Student: The target is Holin, from Paniceae: MEQKGHGDEDKEDIYQRLSRKVDMISDGIDEQSRLLKQLKAQIIENKKNAGVIDLTPWVVSISGSFLLFALYNYVQH

The starting minibinder is: NNPPEAGLSEAAVLEIKEETANILLDMPDYLNMKINEVRMYIKSGDYDEAEELADEVESMLEGVKEGRAAL

Tutor: Every structure and effect here is computed rather than measured, with each effect resting on how a structure prediction model rates the interface.

Student: The first step is I42→V. In the binder's first helix, I42 rests against target Y15, L18 and V22. What happens?

Tutor: The mutation is predicted to be deleterious. Valine keeps Y15 and L18 but loses V22, while the binder shifts and its I35 gains target I29. The shorter side chain may cover this hydrophobic patch less well in this setting. The parent sequence, our best so far, stays unchanged.

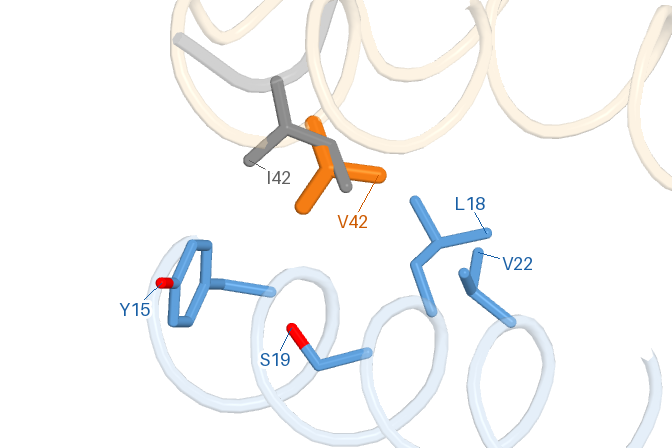
I42→V beside target Y15, L18, S19 and V22, with the old side chain gray, the new one orange and target residues blue. Only one of the repeated predictions is pictured each time, with dashes for its possible hydrogen bonds; some don't hold up in repeat predictions, and the text doesn't count them.

Student: In the second helix, binder K65 lies against target Q32. What about K65→H?

Tutor: The predicted effect is negative. Histidine adds a hydrogen bond to Q32, but the binder moves and its E51 loses a salt bridge to target R17. That loss may outweigh the local gain.

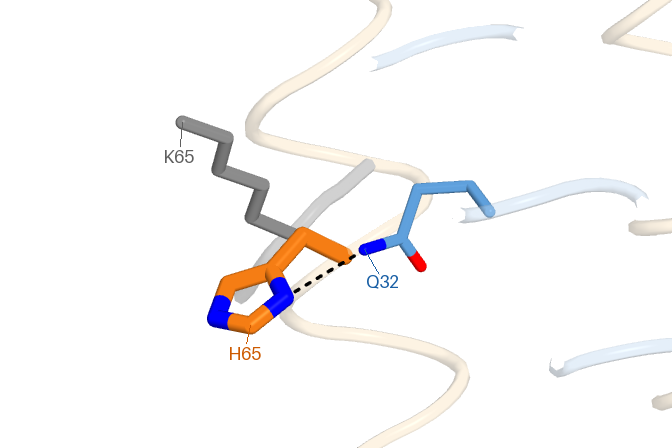
K65→H with target Q32.

Student: Binder N32, in the first helix, only grazes target S26, I29 and D30. How does N32→E fare?

Tutor: It is predicted to be harmful. Glutamate contacts I29 but brings its negative charge near D30. Repulsion is the likely cost, despite a new salt bridge between binder E58 and target K21.

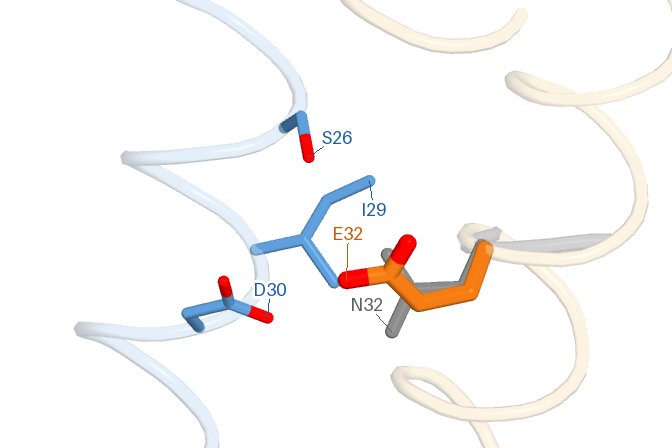
N32→E overlaid near target S26, I29 and D30.

Student: And E58→F, where the binder's second helix meets target I25?

Tutor: That is predicted to be damaging. Phenylalanine still touches I25, and binder E51 gains a salt bridge to target K21, so the contacts don't explain the decline.

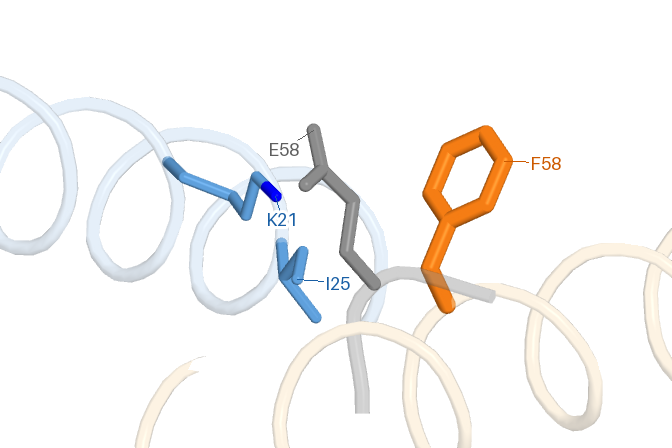
E58→F with target K21 and I25.

Student: T20, in the binder's first helix, has no consistent target partner. What does T20→I do?

Tutor: It is predicted to be neutral. Isoleucine reaches target L67, outside the main site, but that contact apparently adds little. The parent sequence keeps threonine.

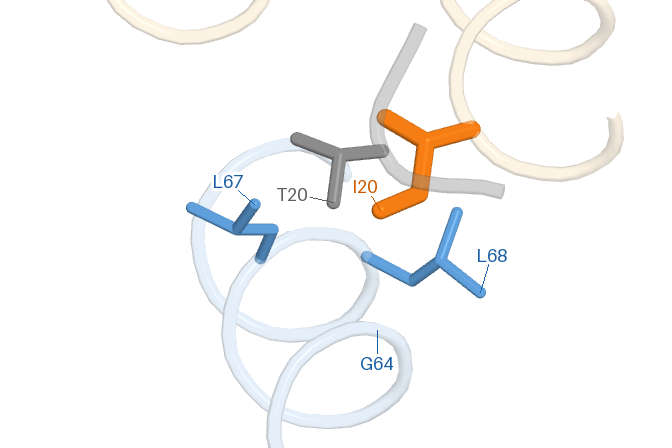
T20→I with target G64, L67 and L68.

Student: Binder Y47, in the second helix, sits against target I14, Y15 and L18. What about Y47→F?

Tutor: This mutation is predicted to be beneficial, and it enters the parent sequence. Phenylalanine holds those contacts and adds target K11. A ring without the hydroxyl probably suits this largely nonpolar patch, which can include the carbon chain of a lysine.

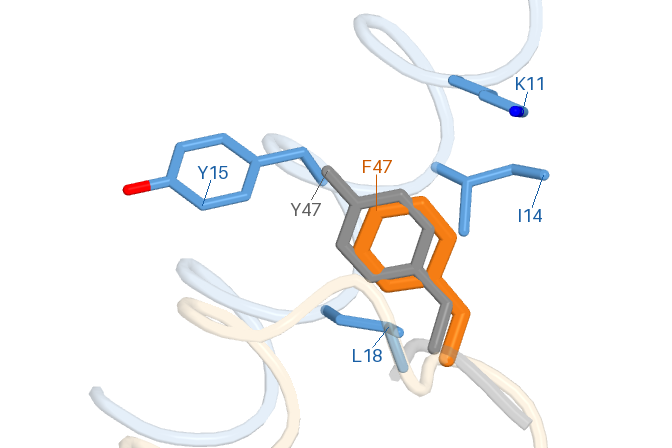
Y47→F overlaid near target K11, I14, Y15 and L18.

Student: Next is L24→F, at a leucine in the binder's first helix that touches target L36.

Tutor: The predicted effect is strongly negative. Phenylalanine also touches L36, so the contacts alone give no reason. Perhaps the larger, rigid ring fits poorly in a space suited to leucine.

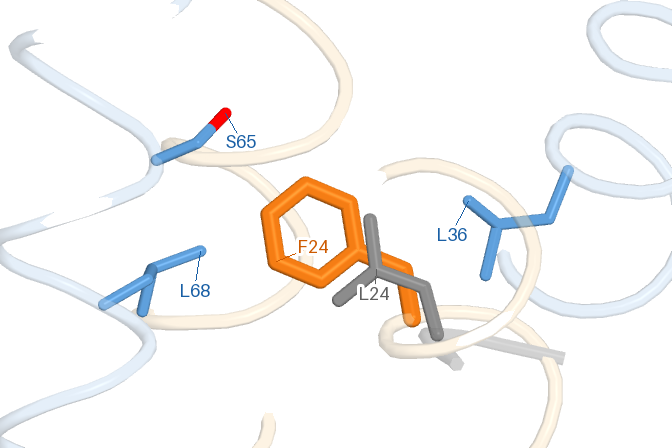
L24→F overlaid near target L36, S65 and L68.

Student: Back at binder K65, which leans on target Q32, what does K65→P do?

Tutor: It is predicted to be severely damaging. Proline keeps Q32, and in a shifted arrangement binder P28 gains target L36 while binder V64 gains target Q32 and L36. Proline cannot donate a backbone hydrogen bond, so it may distort the second helix.

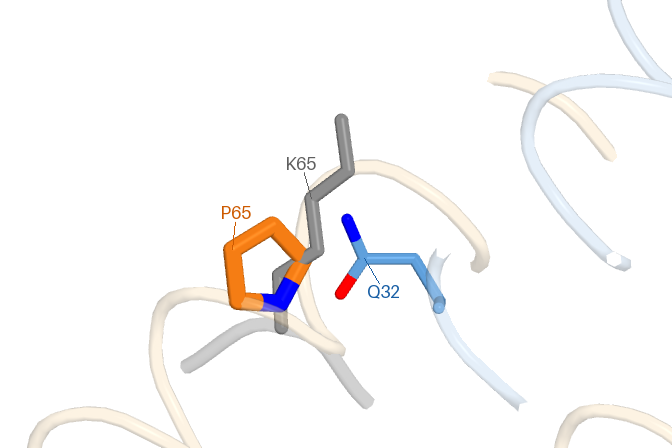
K65→P overlaid near target Q32.

Student: Binder P28, in the first helix, contacts target S33. How about P28→L?

Tutor: This step is predicted to be advantageous, so the parent sequence now carries Y47→F/P28→L. Leucine spans target I29, Q32 and S33, although binder L25 loses target K40. Wider packing and a more regular helix without proline could both contribute.

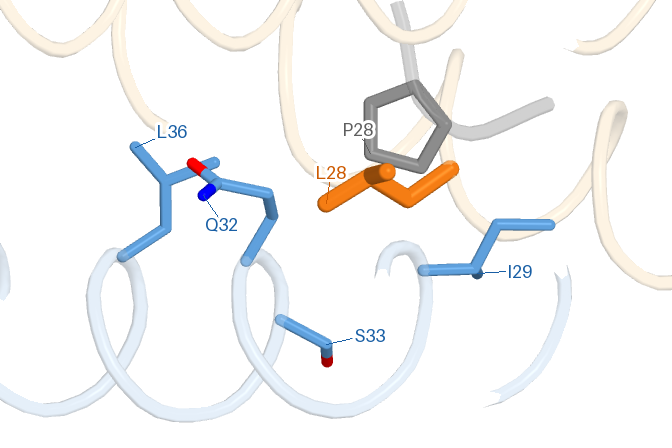
P28→L with target I29, Q32, S33 and L36.

Student: Binder I42 still touches target Y15, L18 and V22. What does I42→V do in this parent sequence?

Tutor: Here it is predicted to be tolerated, though it isn't kept. Valine again loses V22, but this time the binder stays in place. The adopted mutations may make that contact more dispensable.

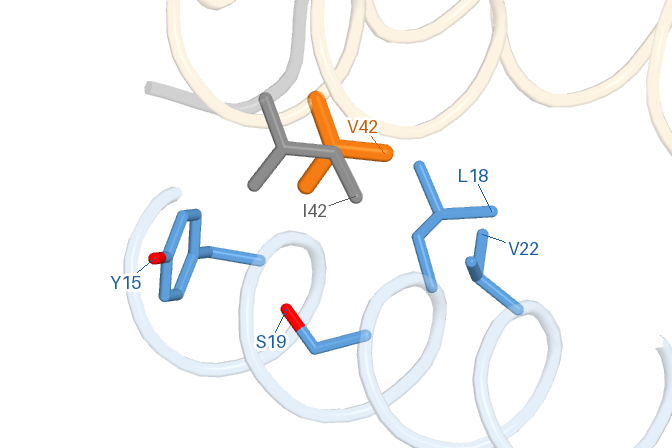
I42→V with target Y15, L18, S19 and V22.

Student: Target V22 also meets V38 of the binder's first helix. What about V38→A?

Tutor: It is predicted to be harmless. Alanine hardly reaches V22, but binder E15 settles against target K47, binder R39 hydrogen-bonds to target S26, and binder E51 pairs with target K21. These gains may offset the loss. Valine stays.

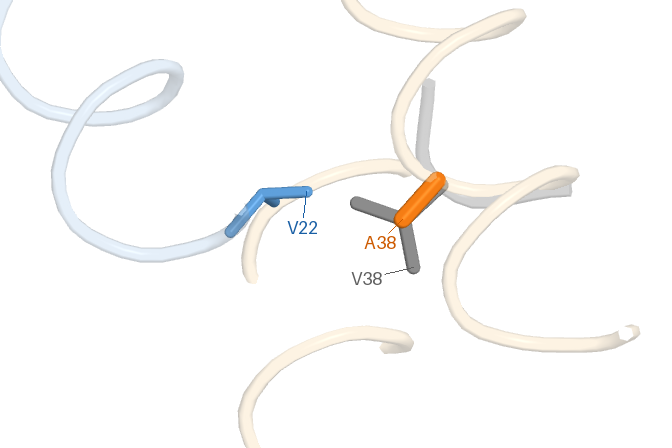
V38→A with target V22.

Student: P4 sits in a binder loop with no lasting target contact. What follows from P4→Y?

Tutor: The predicted effect is negligible. Tyrosine finds no steady partner either, probably because this loop lies away from the interface.

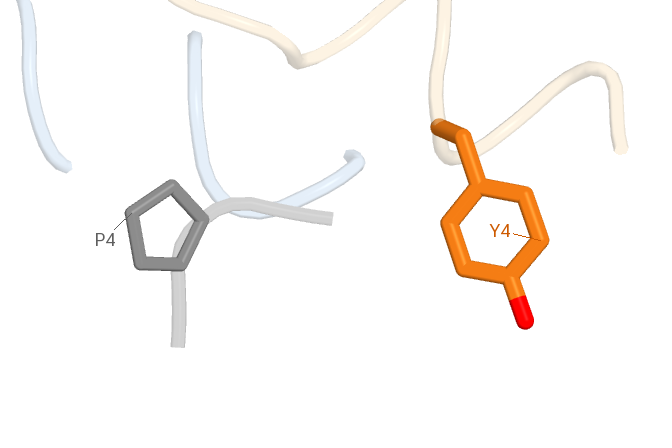
P4→Y overlaid, with no target residue close enough to show.

Student: And P4→I, replacing the same unengaged proline?

Tutor: That is predicted to be neutral too. The branched hydrophobic side chain seems to have nothing on the target to pack against.

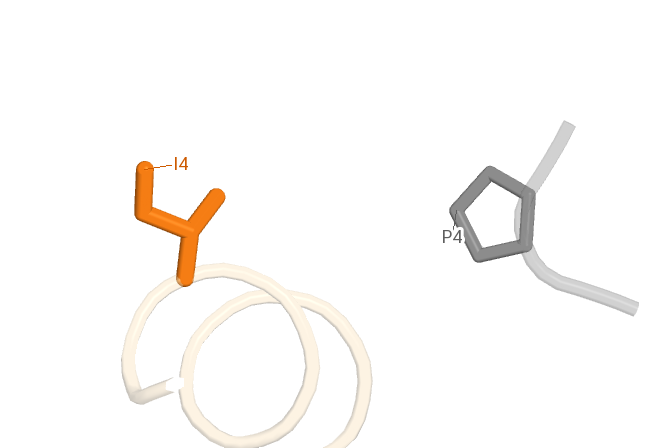
P4→I overlaid, with no target residue in range.

Student: What about P4→W, a much larger side chain there?

Tutor: Tryptophan is predicted to be tolerated. It also forms no stable target contact, suggesting that this position matters little to the interface. The parent sequence retains proline.

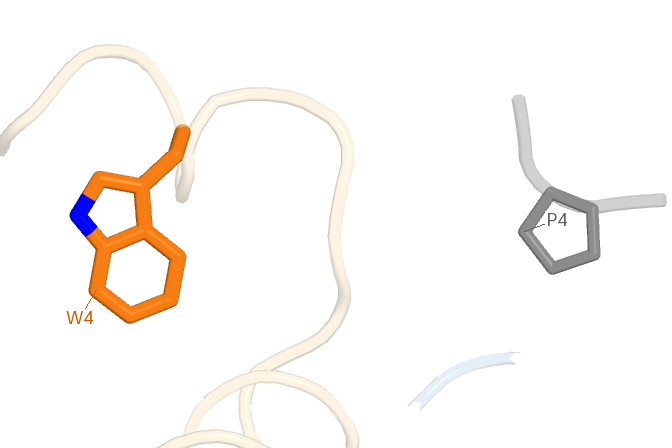
P4→W overlaid, with no target residue near enough to draw.

Student: Binder L28 now lies across target I29, Q32 and S33. How does L28→M compare?

Tutor: The swap is predicted to be neutral, and leucine stays. Methionine keeps I29 and Q32 and trades S33 for target L36 as the binder shifts, while binder E51 gains a salt bridge to target K21. Either hydrophobic, helix-friendly residue seems to serve.

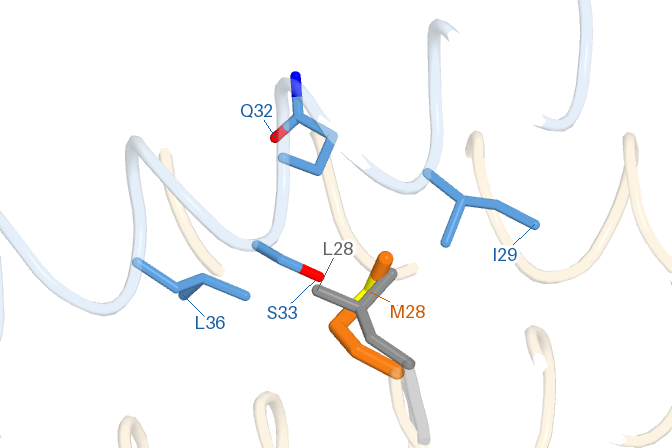
L28→M with target I29, Q32, S33 and L36.

Student: E18, in the binder's first helix, forms a salt bridge with target K47. What happens with E18→F?

Tutor: It is predicted to be harmless, but isn't carried forward. The ring gives up the bridge and lies against target K40, I43 and I44. Binder A21 gains target K40, and binder L61 loses target Q32. The new packing may roughly replace the charge pair.

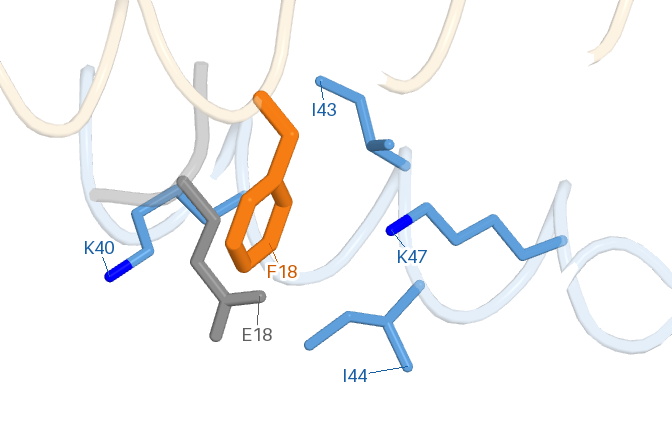
E18→F with target K40, I43, I44 and K47.

Student: L71, in the loop ending the binder, touches target L39. What about L71→K?

Tutor: This is predicted to be very harmful. Lysine makes no steady contact with the target. Its charged tip is probably a poor match for L39, leaving this end without a hydrophobic anchor.

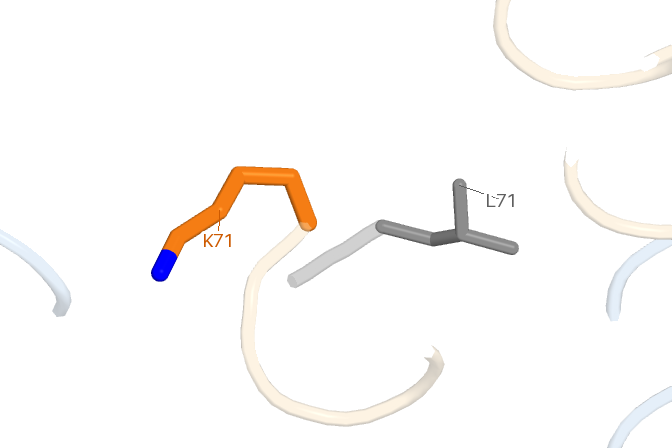
L71→K overlaid, with no target residue close enough to appear.

Student: And L71→V, at that same contact with target L39?

Tutor: Valine is predicted to be tolerated, though leucine remains in the parent sequence. The L39 contact survives, which suggests that nonpolar character matters more here than exact size.

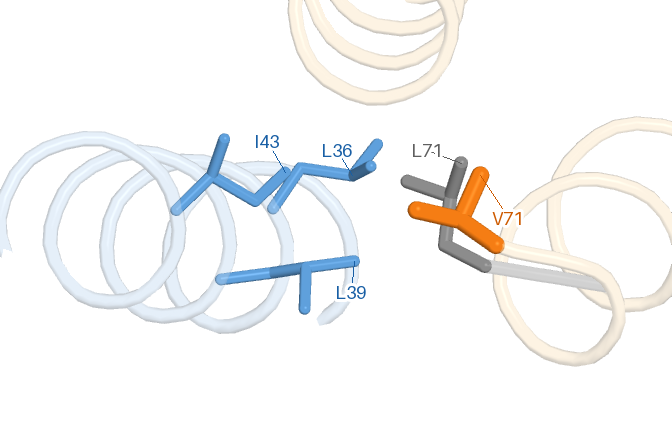
L71→V with target L36, L39 and I43.

Student: R68, in the binder's second helix, hydrogen-bonds to target Q32 and rests against Q32, L35 and L36. What does R68→K do?

Tutor: The predicted effect is neutral, so arginine stays. Lysine loses Q32 but keeps both leucines, hinting that the side chain's carbon stem matters more than its hydrogen bond.

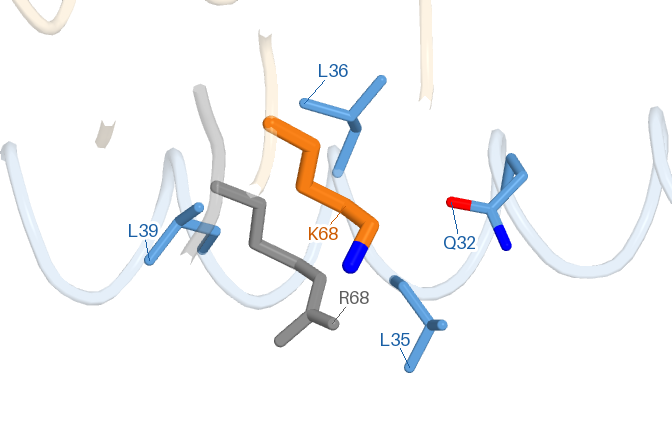
R68→K with target Q32, L35, L36 and L39.

Student: Which design is best overall?

Tutor: The one carrying Y47→F/P28→L, a pair predicted to be strongly beneficial relative to the start, with a confidently modelled interface: NNPPEAGLSEAAVLEIKEETANILLDMLDYLNMKINEVRMYIKSGDFDEAEELADEVESMLEGVKEGRAAL

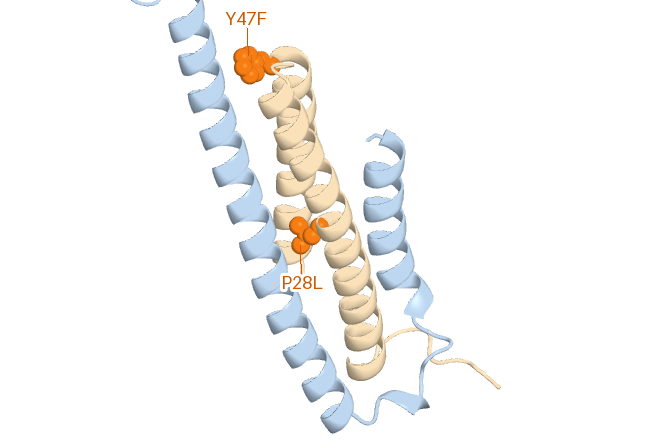
The final complex, with the target pale blue, the binder pale orange and the side chains from Y47→F/P28→L as orange spheres.

Student: So what does this target want from a binder?

Tutor: The predictions favor nonpolar side chains along the hydrophobic stripe of the target's helix. That means phenylalanine at binder position 47 against target I14, Y15 and L18; leucine or methionine at 28 against target I29 and Q32; leucine at 24 against target L36; and leucine or valine at 71 against target L39. Isoleucine is the safer choice at 42.

Alongside that stripe, they favor keeping binder E58 and K65, with arginine or lysine at 68. Binder E15, R39, E51 and D55 form modelled salt bridges with target K47, D23, R17 and K21 respectively, though no step tests them directly. Binder positions 4, 18, 20 and 38 accept the mutations tried without gain.

The predictions argue against lysine at binder position 71, phenylalanine at 24 and proline at 65 most strongly, and also against histidine at 65, phenylalanine at 58 and a negative charge at 32 beside target D30.